Shaping a minibinder for yeast CHA1

CHA1 is the catabolic L-serine/threonine dehydratase of Saccharomyces cerevisiae. The site considered here is largely helical, with neighbouring loops and the start of the chain, and it mixes hydrophobic patches with charged side chains.

The target sequence is: SIVYNKTPLLRQFFPGKASAQFFLKYECLQPSGSFKSRGIGNLIMKSAIRIQKDGKRSPQVFASSGGNAGFAAATACQRLSLPCTVVVPTATKKRMVDKIRNTGAQVIVSGAYWKEADTFLKTNVMNKIDSQVIEPIYVHPFDNPDIWEGHSSMIDEIVQDLKSQHISVNKVKGIVCSVGGGGLYNGIIQGLERYGLADRIPIVGVETNGCHVFNTSLKIGQPVQFKKITSIATSLGTAVISNQTFEYARKYNTRSVVIEDKDVIETCLKYTHQFNMVIEPACGAALHLGYNTKILENALGSKLAADDIVIIIACGGSSNTIKDLEEALDSMRKKDTPVIEVADNFIFPEKNIVNLKSA

The starting binder, 89 residues long, is: SDPEVQKRIDEFRKRVEEVWKKAQELFDKGNTEEALEILFDLYLEIMKFDEETGDLRFLRIAAEVFDRIKKLEEEAREKILEEWEKREE

All structures and binding outcomes here are computed, and none comes from an experiment.

The starting binder works mainly through its third helix. Its A63, F66 and K70 lie along the target helix bearing M45, I49 and Q52, while its I80, L81 and W84 gather around target Y195. Each candidate makes one or more replacements in the incumbent, the best design so far.

Would the E73N candidate outcompete the incumbent for the target? No, it is predicted to lose by a wide margin. E73, on the binder's third helix, rests against target S1 and hydrogen-bonds to it. With asparagine, the binder has no reliable modelled position. The shorter, neutral side chain may be a poor partner for the start of the target chain.

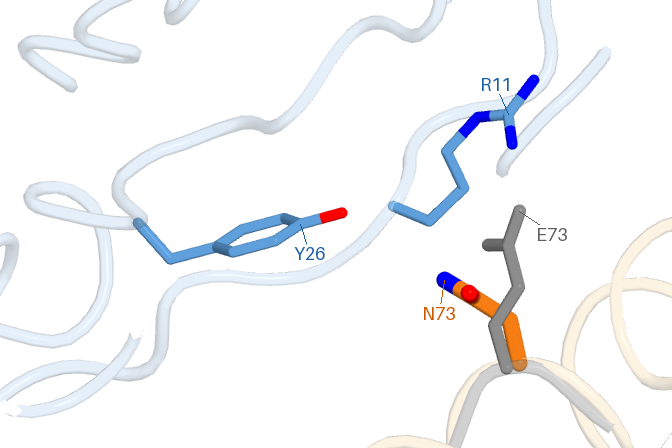
E73N with target R11 and Y26, the old binder laid onto the new pose; the old side chain is gray, the new one orange and target residues blue. The close-ups each come from a single predicted structure, whose polar contacts are dashed; the discussion ignores those that don't recur across predictions.

What is L59I/E83Q/E88I likely to do to binding? The prediction is a sharp decline. Along the binder's third helix, L59 touches target Q52, while E83 and E88 form salt bridges with target K163 and R200. The candidate cannot be placed with confidence. Removing the negative charges is a plausible cause, but their effect cannot be separated from that of L59I.

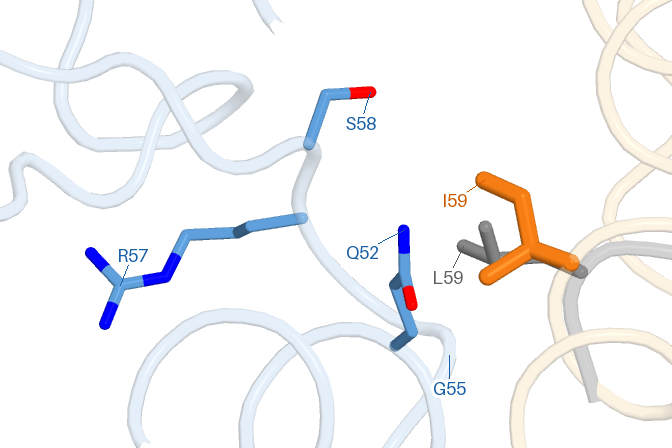
L59I with target Q52, G55, R57 and S58.

Is A63Y positive, negative or null for affinity? Negative, by prediction. The binder's small A63 sits against target Q52 and K53, and with tyrosine the docking becomes uncertain. A large ring with a polar tip may be hard to accommodate among the present neighbours, though there are no dependable new contacts to confirm it.

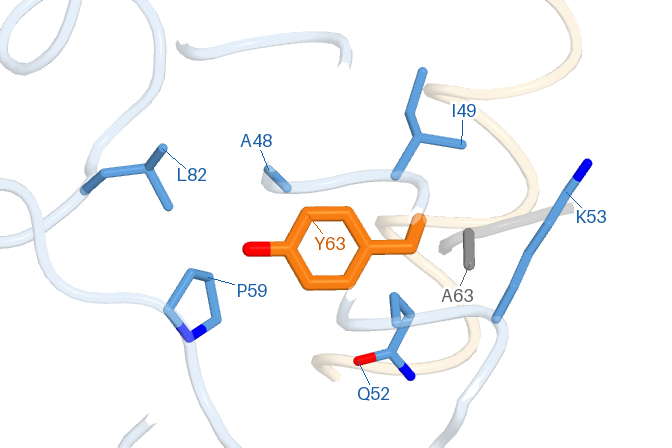
A63Y with target A48, I49, Q52, K53, P59 and L82.

Assuming the F66I candidate were built, would it beat the incumbent at binding? Yes, it is expected to, and it becomes the incumbent. Binder F66 touches target I2, M45, I49 and L80, whereas isoleucine concentrates on M45 and I49. Elsewhere, binder L59 reaches target S58 and binder R60 hydrogen-bonds to the backbone of target G55, although binder F40 leaves target L80. A smaller hydrophobic side chain may let the helix settle more comfortably.

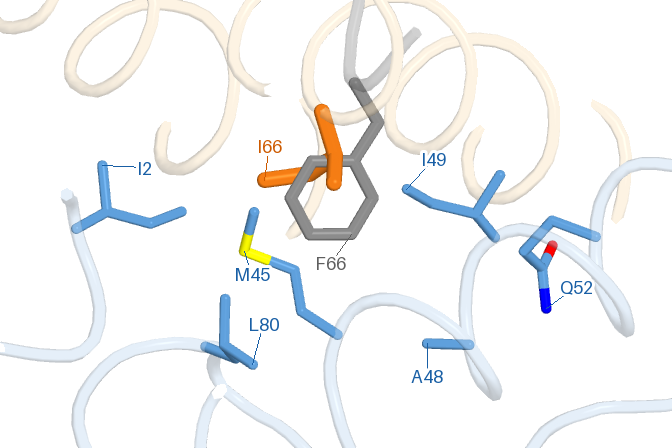
F66I with target I2, M45, A48, I49, Q52 and L80.

Does binding get worse or better with M47F? Much worse, the prediction says. M47, on the binder's second helix, leans on target S81, and the phenylalanine version finds no convincing placement. A rigid ring may not fit where flexible methionine does.

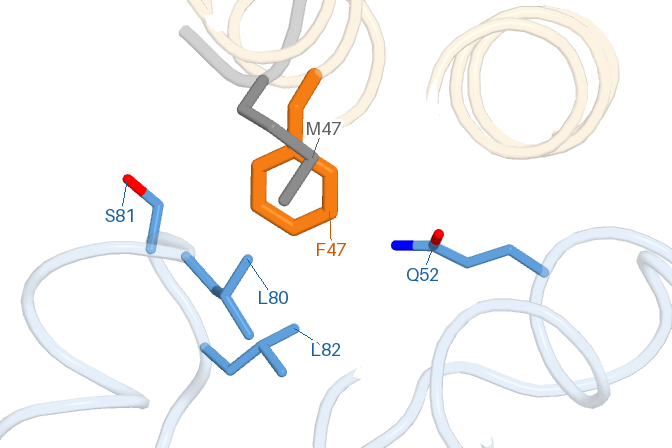
M47F with target Q52, L80, S81 and L82.

Does E83K tend to improve or spoil binding? It is predicted to spoil it badly. Binder E83 forms a salt bridge with target K163, and reversing its charge leaves the modelled arrangement in doubt. The likely reason is that an attraction gives way to repulsion between lysines.

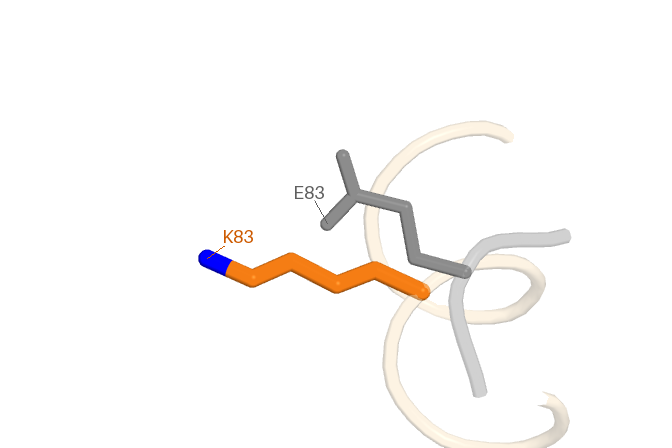
E83K, the old binder laid onto the new pose, with no target residue near enough to draw.

Would the D50L candidate outcompete the incumbent? No, it is expected to lose. Neither side chain makes lasting contact with the target from this spot on the binder's second helix. Contacts shift elsewhere: binder Y43 gains a hydrogen bond to target Q52, while binder R60 loses its bond to target G55. These exchanges do not clearly explain the decline.

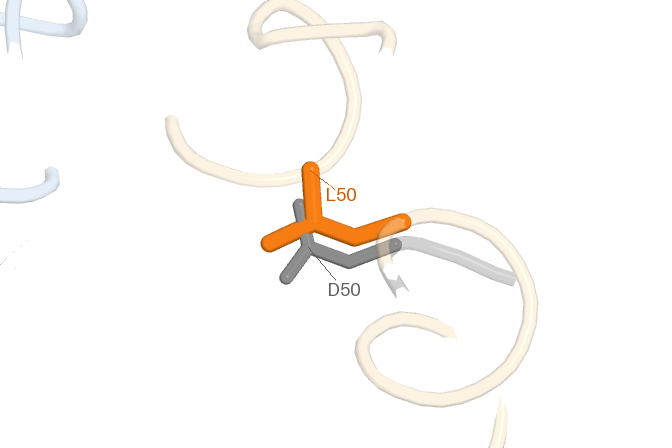
D50L, with no target residue near enough to draw.

What is R87D likely to do to binding? It is predicted to enhance it, and it joins F66I in the incumbent. Near the end of the binder's third helix, R87 holds a positive charge against target K163. Aspartate turns that repulsion into a salt bridge, which probably explains the gain. Binder K70 also picks up target K46, and binder E73 hydrogen-bonds to the backbone of target I2, while binder R60 lets go of target G55.

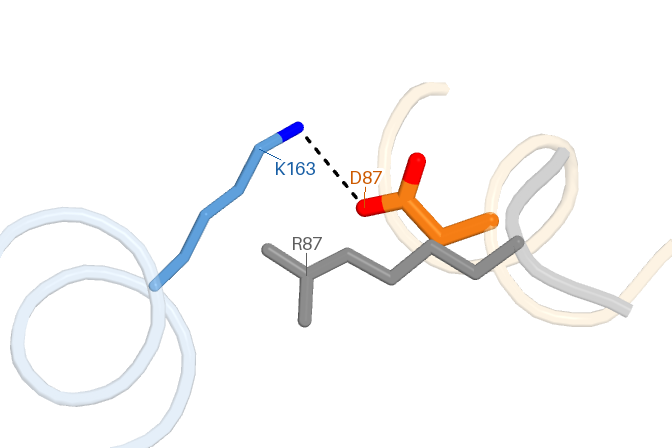
R87D with target K163.

Is A63Y/K70V positive, negative or null for affinity? About null, as computed, so the incumbent stays. Binder Y63 keeps target Q52 and trades K53 for A48 and P59. Binder K70 hydrogen-bonds to target N42 and lies against M45 and K46, whereas valine touches only I49. Binder E74 gains a salt bridge to target K46. Tyrosine seems better tolerated than before, but both K70V and the updated incumbent could be responsible.

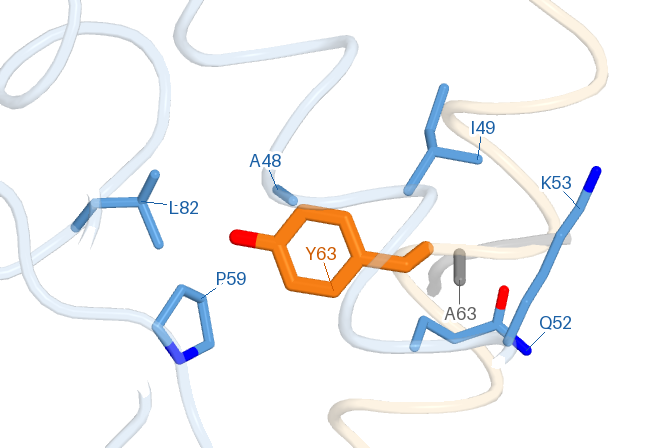
A63Y with target A48, I49, Q52, K53, P59 and L82.

If L44E/K70V were built, would it beat the incumbent? Probably not; they are predicted to be even, and the incumbent stands. L44, on the binder's second helix, only grazes target R79 and S81, and glutamate makes no persistent contact. Binder V70 keeps target M45 but gives up K46 and the hydrogen bond to N42. That bond looks dispensable, although the replacements could be offsetting each other.

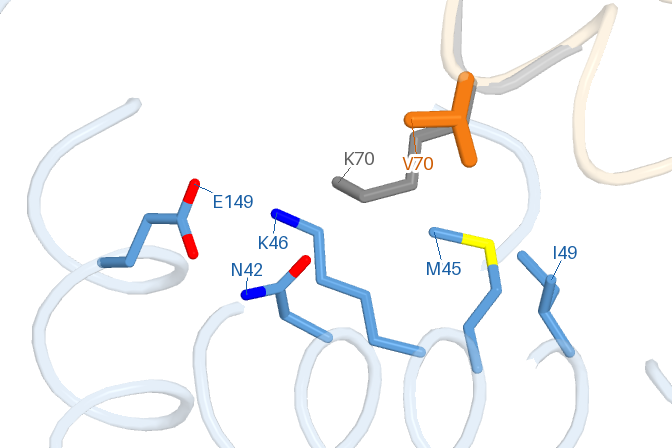
K70V with target N42, M45, K46, I49 and E149.

Does binding get worse or better with L59E/I80L? Neither, according to the prediction, so the pair is not kept. Binder E59 retains leucine's contacts with target Q52 and S58 and adds a hydrogen bond to S58. Binder L80 still meets target Q160 and Y195 and now reaches D156. Losses elsewhere, including binder I66 from target I2 and binder K70 from target K46, may cancel these gains.

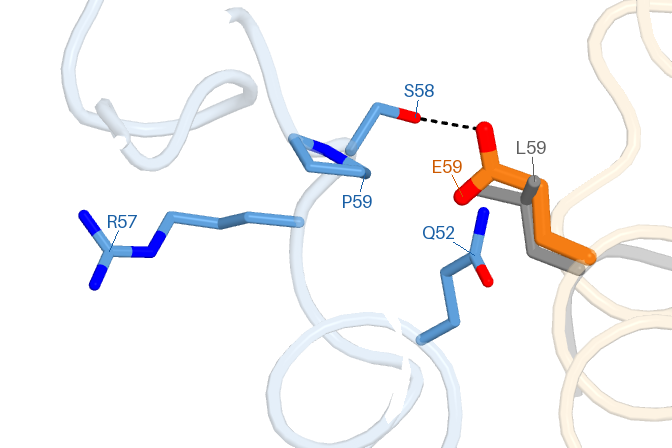
L59E with target Q52, R57, S58 and P59.

Does A63F/K70L tend to improve or spoil binding? It improves predicted binding, and both replacements enter the incumbent. Where binder A63 meets target Q52 and K53, phenylalanine spreads across A48, Q52, P59 and L82. Binder L70 drops the hydrogen bond to target N42 but holds M45 and K46 and adds I49. Better hydrophobic coverage plausibly outweighs the lost polar contacts, including the salt bridge from binder D67 to target K53. Neither replacement can take the credit alone.

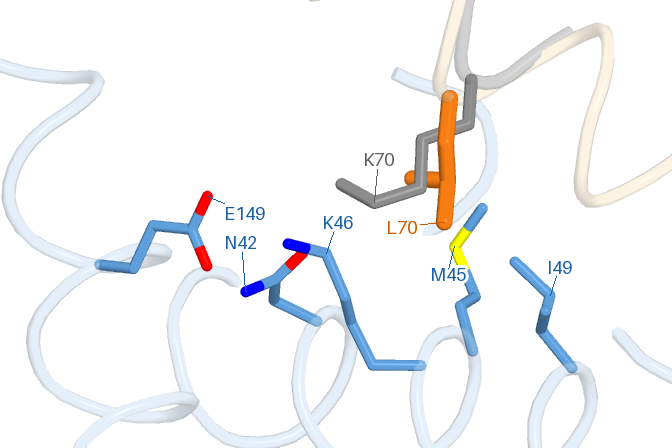
K70L with target N42, M45, K46, I49 and E149.

Would M47I/L70F outcompete the incumbent? No, it is expected to fall far behind. Binder residue 47 still touches target S81, and binder residue 70 still meets target M45, K46 and I49. Among the shifts elsewhere, binder F63 leaves target P59 and binder R77 loses its salt bridge to target D156. The new shapes may nudge the helices out of position, but either replacement could be to blame.

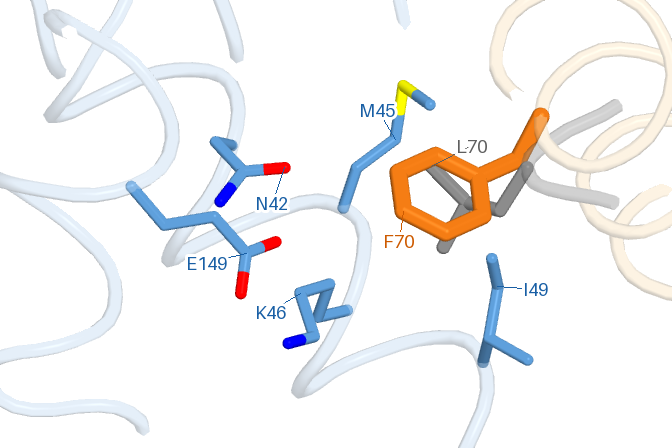
L70F with target N42, M45, K46, I49 and E149.

What is L44A likely to do to binding? It is predicted to diminish it greatly. Binder L44 merely brushes target R79 and S81, so losing that contact hardly explains the drop. However, binder F63 also parts from target L82, and binder L70 from target K46 and I49. Since the longer glutamate is tolerated in an earlier pairing, side-chain bulk here may support the interface indirectly.

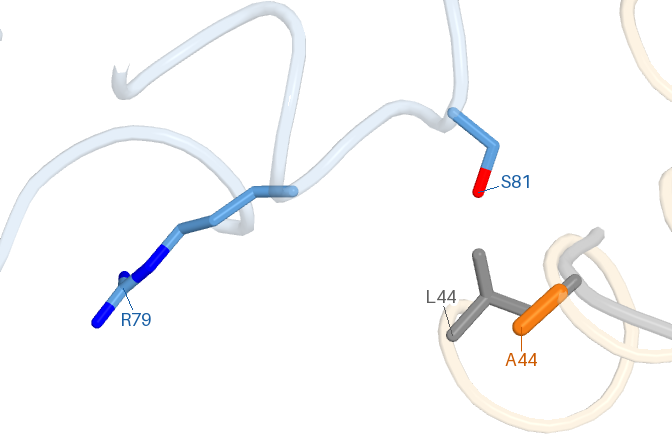
L44A with target R79 and S81.

The best design overall carries A63F/F66I/K70L/R87D. Its interface is modelled with confidence, and it is predicted to bind far better than the start.

Its sequence is: SDPEVQKRIDEFRKRVEEVWKKAQELFDKGNTEEALEILFDLYLEIMKFDEETGDLRFLRIAFEVIDRILKLEEEAREKILEEWEKDEE

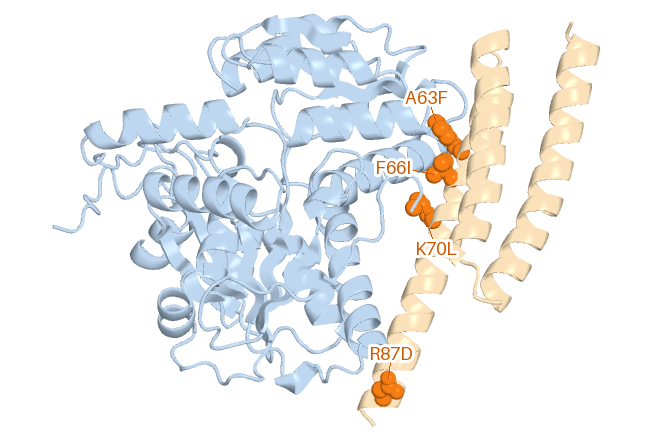
The whole final complex, with the target pale blue, the binder pale orange and side chains that differ from the start as orange spheres.

The predictions favor a binder whose third helix covers the target surface around M45, A48, I49 and P59 with well-sized hydrophobic side chains: isoleucine at 66, and phenylalanine at 63 together with leucine at 70. Farther along, binder I80, L81 and W84 surround target Y195, and binder R77 and E88 pair with target D156 and R200, though none of these is tested alone. Acidic side chains are favored at binder 83 and 87, facing target K163, as is glutamate at 73 beside target S1.

On the binder's second helix, the predictions favor keeping L44, M47 and D50. They argue against a positive charge near target K163, phenylalanine at binder 47 or 66, and trimming a side chain simply because it makes little contact with the target.